The binder covers a surface of the target, a DUF2218 domain-containing protein from Rhizobiaceae, that is built mostly from β-strands, with adjoining loops and the C-terminal tail. Hydrophobic and aromatic side chains lie there among charged ones. All complexes described here are models, and every binding outcome is a prediction drawn from them, not a measurement.

Target: MREGATLFLTENGGKYLLQLCKHFAHKIAVEQVDDCAELRFSCGTGYLKSAPDGLHIRVVSADDADLAKTKHVIEGHLLRFAFRENAGPLHWTDF

Starting minibinder: RVRLASVEIAPVGGNVAYVRARLAGDPRRRLVFFLRRDPSSGDYEISVWQLSRKRRSEVTVRVRSARGIRRAVRRAARRLLR

The two are predicted to dock like this:
Amino acid sequence: MREGATLFLTENGGKYLLQLCKHFAHKIAVEQVDDCAELRFSCGTGYLKSAPDGLHIRVVSADDADLAKTKHVIEGHLLRFAFRENAGPLHWTDF
Amino acid sequence: RVRLASVEIAPVGGNVAYVRARLAGDPRRRLVFFLRRDPSSGDYEISVWQLSRKRRSEVTVRVRSARGIRRAVRRAARRLLR
Repeated sequence: MREGATLFLTENGGKYLLQLCKHFAHKIAVEQVDDCAELRFSCGTGYLKSAPDGLHIRVVSADDADLAKTKHVIEGHLLRFAFRENAGPLHWTDF
Repeated sequence: RVRLASVEIAPVGGNVAYVRARLAGDPRRRLVFFLRRDPSSGDYEISVWQLSRKRRSEVTVRVRSARGIRRAVRRAARRLLR
């Protein structure tokens, strides 16, 4: 198993968590409880937590290729939702 | 009775990092911690949360220095899994 983590610094972490959950709810298994969410893609699982400093994202996949796909799908949608913040690519740290 | 097999720290930026801990005796059990350095005190806060179908649980532990982080992670894991 491979893992990666990132933090999207924003005042709107809760908003983006909800948008991600809403967007994916019709496509994959989504679980949300309070400020936490789990998105289960075929390529991997995303674990999200909103906090005052932003949106914390952890991803877990079987191998490096699937990990990259899981990062890409989450990051791509997040940055689209957060277009007005002019954010660049997220910085992922792998384990 | 919580023993840690490994603890890995992954800085994210600013005063925050993620900490991944693996439990001894069950390599599939792992916990991800949030590590924050409090800029006012310089202390470190380690928090852990767990999401399950039935509940969300969260524990926070503070330590004065980076050298205490591993011990604090063990304490937080023990409290979460109680």

At the start, the binder's first three strands meet target residues that include E3, A5, L7, H56, R58, T93 and F95. Its fourth and fifth reach target V33 to A37 and K49. Each mutant is built on and compared with the baseline, the best design so far.

## Mutant 1

A10->S/V16->I alters a strand 1 alanine that rests on target T93 and F95, and a strand 2 valine that grazes target L7 and D53. The pair is predicted to be damaging. No reliable complex emerges, so the contacts cannot say which change is responsible.

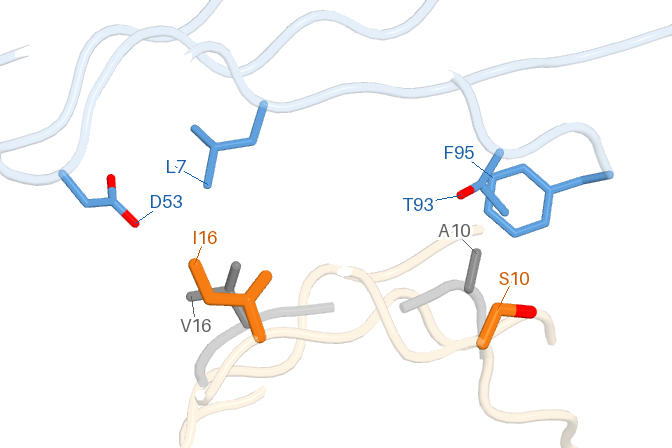
A10->S/V16->I, with old side chains in gray, new ones in orange, and target L7, D53, T93 and F95 in blue. Throughout, dashed lines are the polar contacts of just the one model drawn; the discussion ignores those that don't recur across predictions.

## Mutant 2

In V16->H/R20->G/R36->A, binder V16 lightly touches target L7 and D53, R20 forms a salt bridge with target E3 and lies against F95, and R36 skims target D53. The calculation favors the mutant, which becomes the baseline.

H16 brushes target L7, L9 and D53, G20 hardly reaches F95, and A36 has no lasting contact. Binder Y18 gains packing with target T6 and L7 and a hydrogen bond to the T6 backbone, while strand 1 loses some contact with the tail. Removing two long cations may let the sheet settle differently, though no change is isolated.

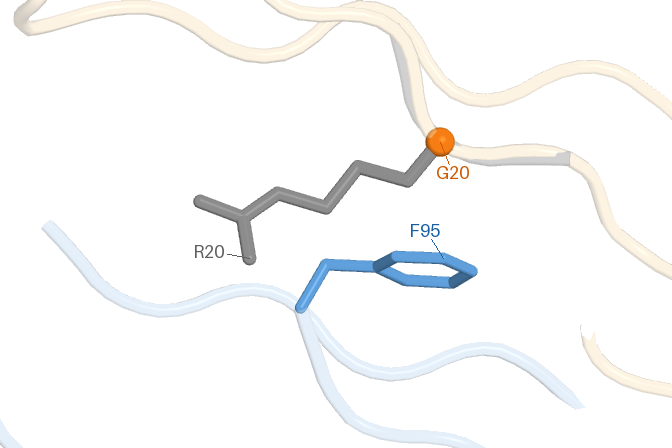
R20->G beside target F95, with the old binder overlaid on the new pose.

## Mutant 3

F34->I replaces a strand 3 ring lying against target L7 and H56. It is disfavored by the calculation. I34 keeps only H56, and contacts shift elsewhere, with binder W49 losing target Y47. The smaller, branched side chain probably cannot span the same surface.

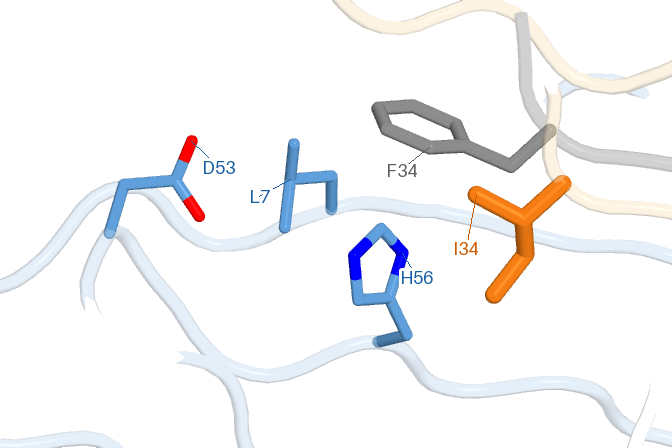
F34->I with target L7, D53 and H56.

## Mutant 4

V19->G/L51->N/K54->E involves three binder sites. V19 grazes target F95, L51 on strand 4 covers target E31, V33, C36 and A37, and loop residue K54 has a backbone hydrogen bond with E31. The set is predicted to be severely damaging and yields no dependable pose. Glycine may loosen strand 2, asparagine may suit the nonpolar patch poorly, and glutamate may repel E31.

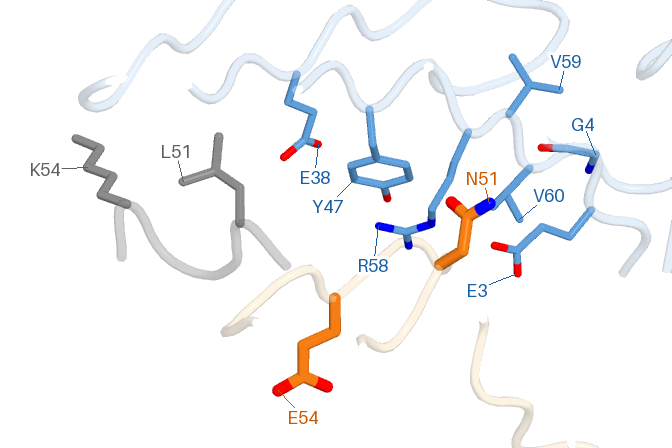
L51->N/K54->E, overlaid on the earlier design's pose, with target residues including E38, Y47 and R58.

## Mutant 5

Y18->F/L51->V/K54->L/R56->Q changes a strand 2 tyrosine that hydrogen-bonds to target H56 and the T6 backbone. It also changes binder L51 and K54, both against target E31, and R56, which pairs with target D35. The calculation strongly disfavors it. The binder cannot be placed with confidence, perhaps because a hydroxyl, a salt bridge and some of leucine's reach disappear together.

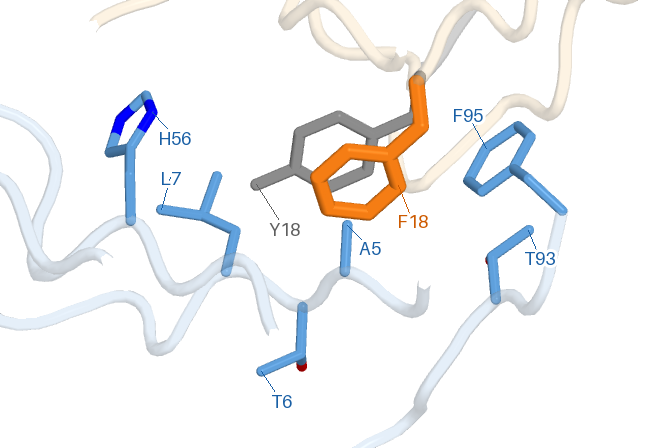
Y18->F among target A5, T6, L7, H56, T93 and F95.

## Mutant 6

Before E8->S/A10->Q/F34->H, binder E8 just reaches target F95, A10 sits on T93, and F34 meets L7 and H56. The combination is predicted to be highly damaging. With no trustworthy pose, the reasons are guesses: glutamine may crowd the tail, or histidine may be too polar beside L7.

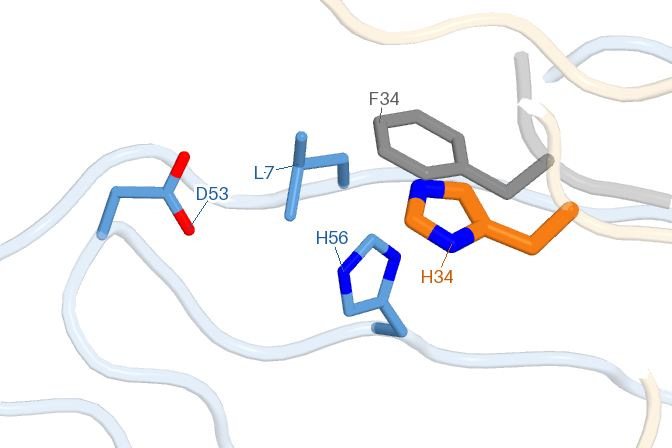
F34->H near target L7, D53 and H56.

## Mutant 7

Y18->I exchanges the tyrosine that contacts target A5, T6, L7 and F95 and hydrogen-bonds to T6 and H56. The change is strongly favored by the calculation and is carried forward.

I18 still lies against A5, T6 and F95, without either hydrogen bond. Binder H16 now settles onto target L7 and L9 and hydrogen-bonds to D53. A compact, strand-favoring side chain seems to let its neighbor fit more closely, and the tyrosine's hydroxyl appears dispensable.

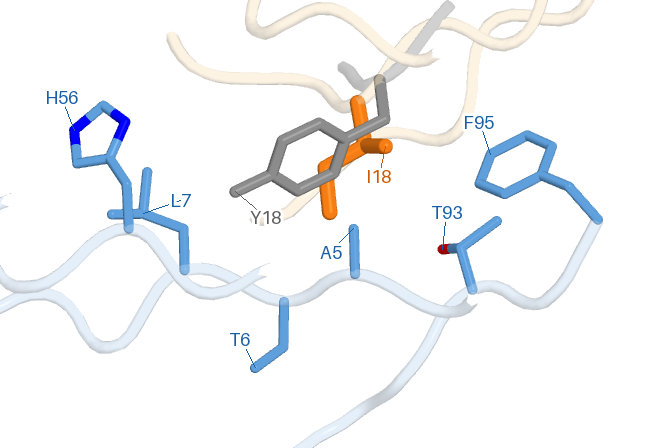
Y18->I with target A5, T6, L7, H56, T93 and F95.

## Mutant 8

I18->L/V32->A/F34->V/L51->V varies the binder's hydrophobic face. I18 touches target A5, T6 and F95; V32 touches E3, R58 and F95; F34 touches H56 and R58; and L51 touches V33, C36 and A37. The mutant is heavily disfavored by the calculation, and no convincing complex forms. Three side chains shrink at once, suggesting that nonpolar character needs enough volume behind it.

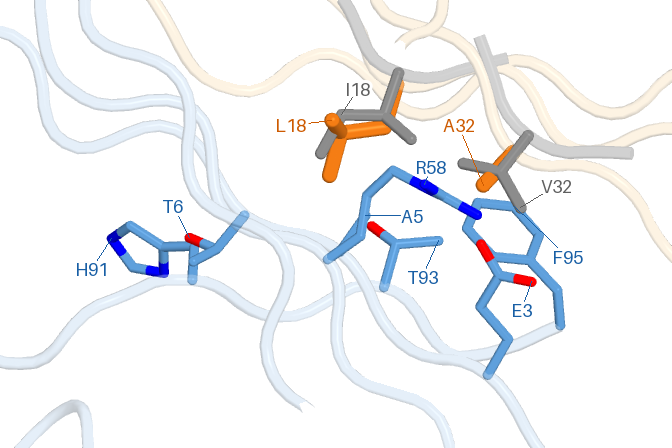
I18->L/V32->A with target residues including E3, A5, T6, R58 and F95.

## Mutant 9

R30->E reverses the charge of a strand 3 residue resting on target F95. It is predicted to be tolerated, with about the same result as the baseline, which stays. E30 keeps the F95 contact despite lying near target E3, so positive charge seems unnecessary here.

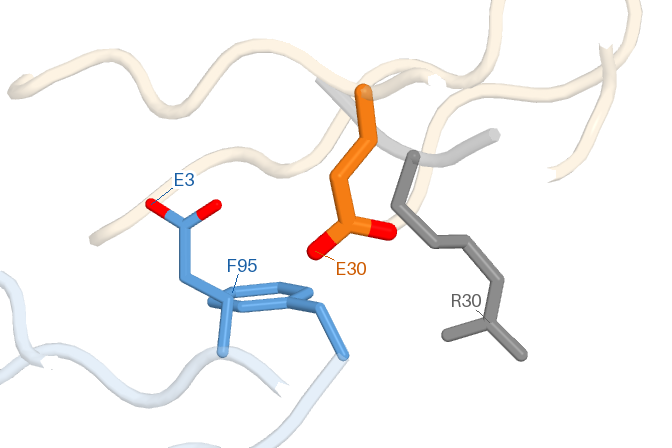
R30->E beside target E3 and F95.

## Mutant 10

G20->L/L51->E/K54->R/R56->K replaces a glycine that grazes target F95, the leucine on V33, C36 and A37, the lysine bonded to E31, and the arginine paired with D35. The calculation disfavors the set.

L20 meets F95, and binder E51, R54 and K56 form salt bridges with target R58, E31 and D35, respectively. However, position 51 leaves its nonpolar patch, and binder I18 and R30 lose F95. The ion pairs apparently do not repay the lost packing.

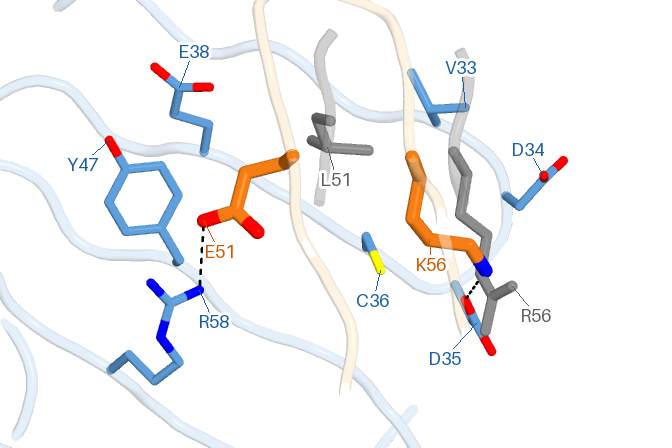
R56->K/L51->E with target V33, D34, D35, C36, E38, Y47 and R58.

## Mutant 11

E8->D/I18->M/R30->H alters three binder residues that touch target F95, E8 only faintly. It is predicted to be very damaging. D8 has no persistent contact, and M18 keeps target A5 and T6 but loses F95, which H30 retains. Flexible methionine may fill isoleucine's site poorly, and a new salt bridge from binder R56 to target D34 does not appear to compensate.

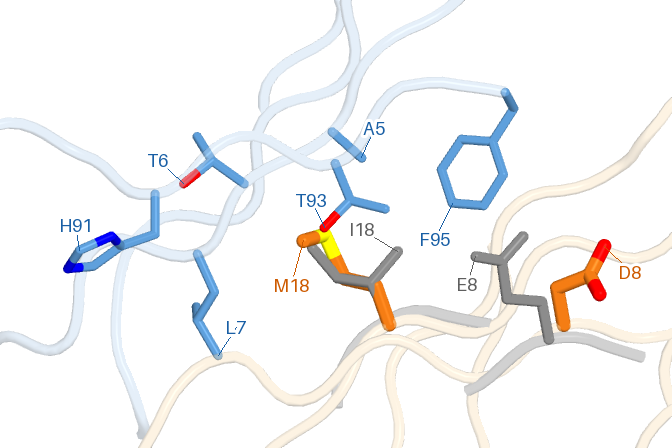
I18->M/E8->D with target A5, T6, L7, H91, T93 and F95.

## Mutant 12

In E8->S/R30->K/V32->L/L51->Q, the first three binder residues border target F95, V32 also meets E3 and R58, and L51 covers V33, C36 and A37. The calculation strongly disfavors the result.

S8 and K30 stay by F95, with K30 near the like charge of target R2. L32 trades target R58 for G4, and Q51 only skims C36, A37 and E38. Binder I18 loses F95 and W49 loses C36, so looser packing in both regions is a plausible cause.

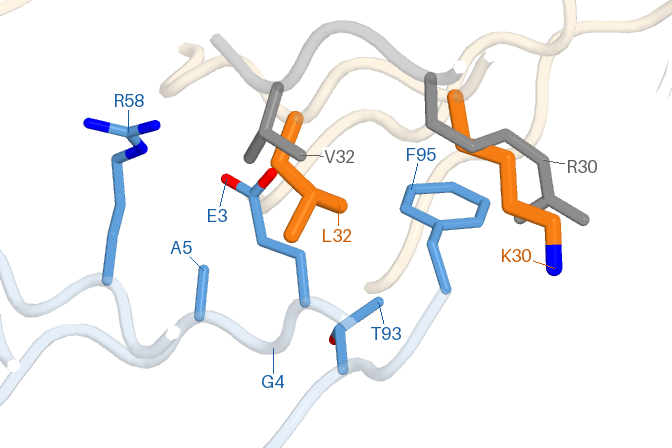
V32->L/R30->K with target E3, G4, A5, R58, T93 and F95.

## Mutant 13

H16->I/K54->W replaces the histidine that lies on target L7 and L9 and bonds to D53, along with the lysine at target E31. The pair is predicted to be severely damaging, with no reliable placement. Isoleucine's side chain cannot supply the D53 hydrogen bond, though a bulky tryptophan in the loop could also contribute.

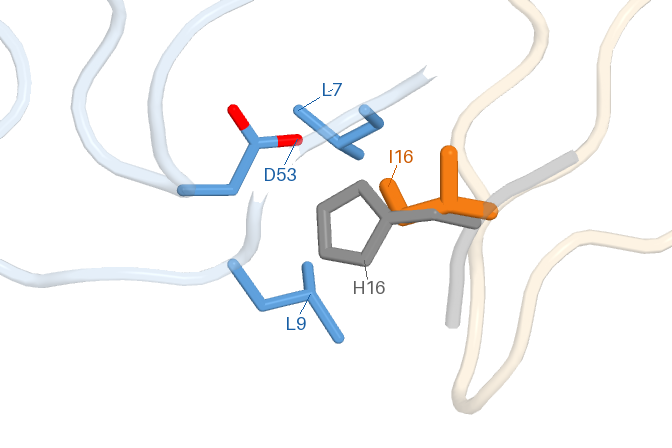
H16->I near target L7, L9 and D53.

## Mutant 14

V19->P changes a strand 2 residue with only marginal contact to target F95. It is sharply disfavored by the calculation, leaving no credible pose. Proline lacks a backbone NH and probably distorts the strand that presents binder H16 and I18.

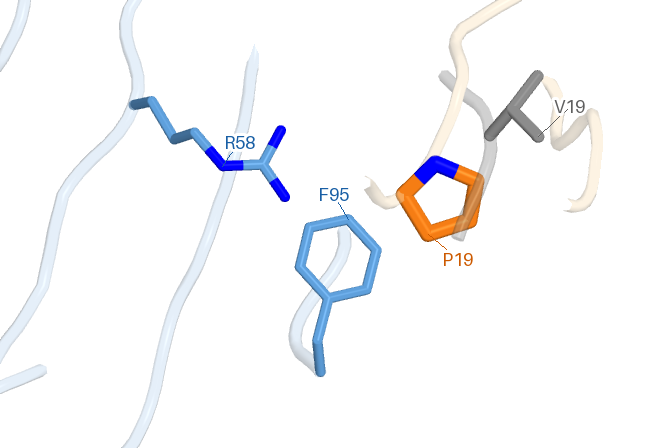
V19->P with target R58 and F95.

## Mutant 15

H16->F/F34->L swaps the binder's histidine at target L7, L9 and D53 and its phenylalanine at H56 and R58. The mutant is predicted to be highly damaging, and its pose is uncertain. Losing a hydrogen-bonding group at 16, a flat ring at 34, or both could account for this.

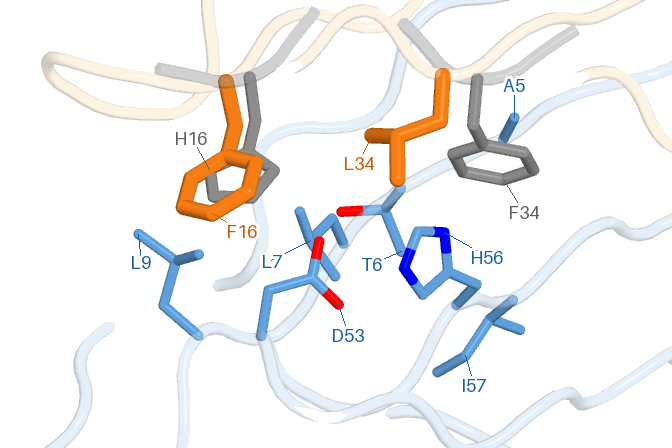
H16->F/F34->L with target residues including L7, L9, D53 and H56.

## Mutant 16

W49->A changes a strand 4 tryptophan that contacts target C36, Y47, L48, K49, H56 and R58, with a backbone hydrogen bond to R58. The calculation heavily disfavors it. A49 reaches only target K49. Because this is a single change, it points directly to the broad indole ring as an anchor across the target's sheet.

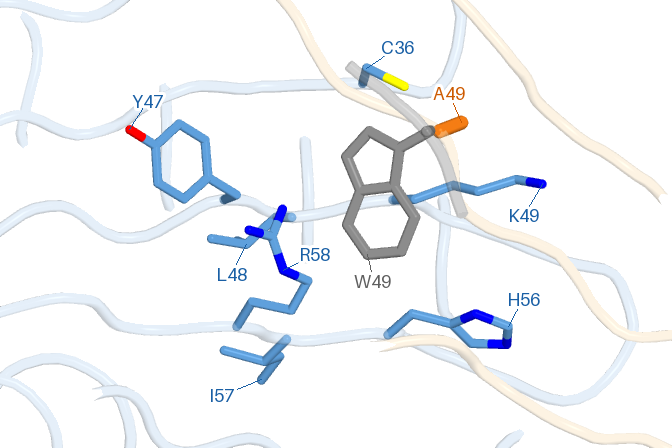
W49->A with target C36, Y47, L48, K49, H56, I57 and R58.

## Mutant 17

R30->M/D43->R replaces the arginine on target F95 and a strand 4 aspartate with no regular target contact. The pair is predicted to be advantageous and enters the baseline. M30 stays on F95 and R43 finds no stable partner, so the contacts do not explain the gain. An uncharged chain may simply suit the aromatic ring better.

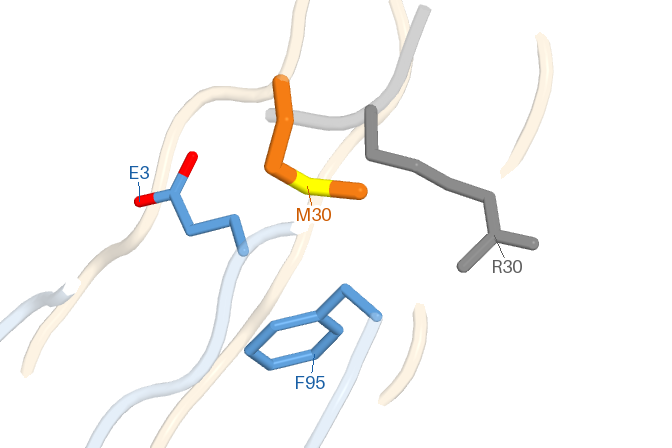
R30->M beside target E3 and F95.

## Mutant 18

F34->V replaces the ring that, in this baseline, spans target L7, H56 and R58. The change is predicted to be damaging. V34 holds only H56, as isoleucine did, which again suggests that a short, branched side chain lacks the reach.

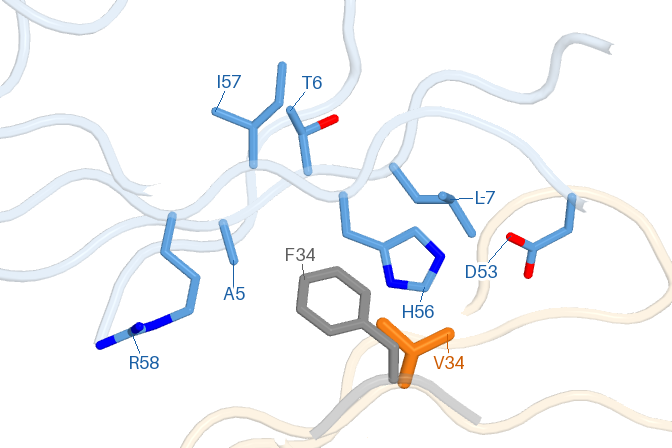
F34->V with target residues including L7, H56 and R58.

## Mutant 19

In V12->Q/M30->L/V32->I/R79->L, binder V12 on strand 1 and R79 in the helix have no sustained target contact. M30 touches target F95, and V32 touches E3, R58 and F95. The calculation favors the mutant, making it the baseline.

Q12 hydrogen-bonds to the backbone of target H91, L30 meets E3 and F95, and I32 contacts A5, R58 and F95. L79 stays out of steady contact. The new bond and fuller packing around F95 may both help, but their shares cannot be separated.

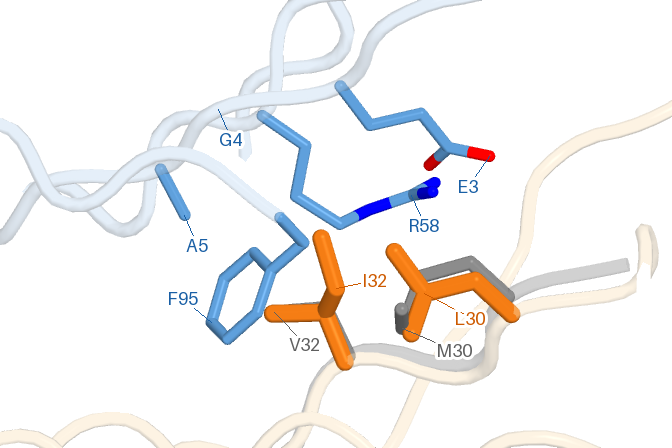
V32->I/M30->L with target E3, G4, A5, R58 and F95.

## The resulting design

Mutant 19 is the best overall, strongly favored over the start by the calculation and with a confidently modeled interface. It carries V12->Q/V16->H/Y18->I/R20->G/R30->L/V32->I/R36->A/D43->R/R79->L.

Final sequence: RVRLASVEIAPQGGNHAIVGARLAGDPRRLLIFFLARDPSSGRYEISVWQLSRKRRSEVTVRVRSARGIRRAVRRAARLLLR

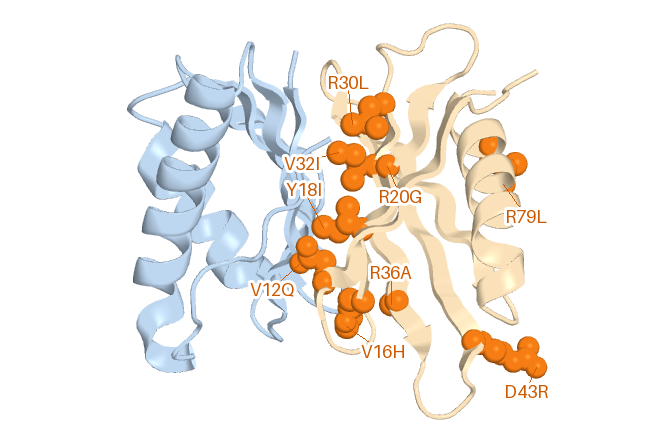
The final complex, with the target in pale blue, the binder in pale orange, and side chains that differ from the start as orange spheres.

## What this target wants

The predictions favor a binder sheet with well-fitted nonpolar side chains. Single changes give the clearest evidence: tryptophan at binder position 49 across target Y47 to K49, H56 and R58; phenylalanine at 34 against H56 and R58; and isoleucine at 18 over A5, T6 and F95.

Combined changes suggest, less firmly, aliphatic residues at binder positions 30 and 32 around target F95, and leucine at 51 on V33, C36 and A37. Around this packing, the favored model places polar links from binder H16 to target D53, Q12 to the H91 backbone, K54 to E31, and R56 to D35.

The predictions argue against shrinking binder positions 34 or 49 and against proline at 19. Mutants that put a purely nonpolar residue in place of H16, or a polar one in place of L51, are also disfavored, though always alongside other changes. Added salt bridges are not expected to make up for lost hydrophobic packing on this surface.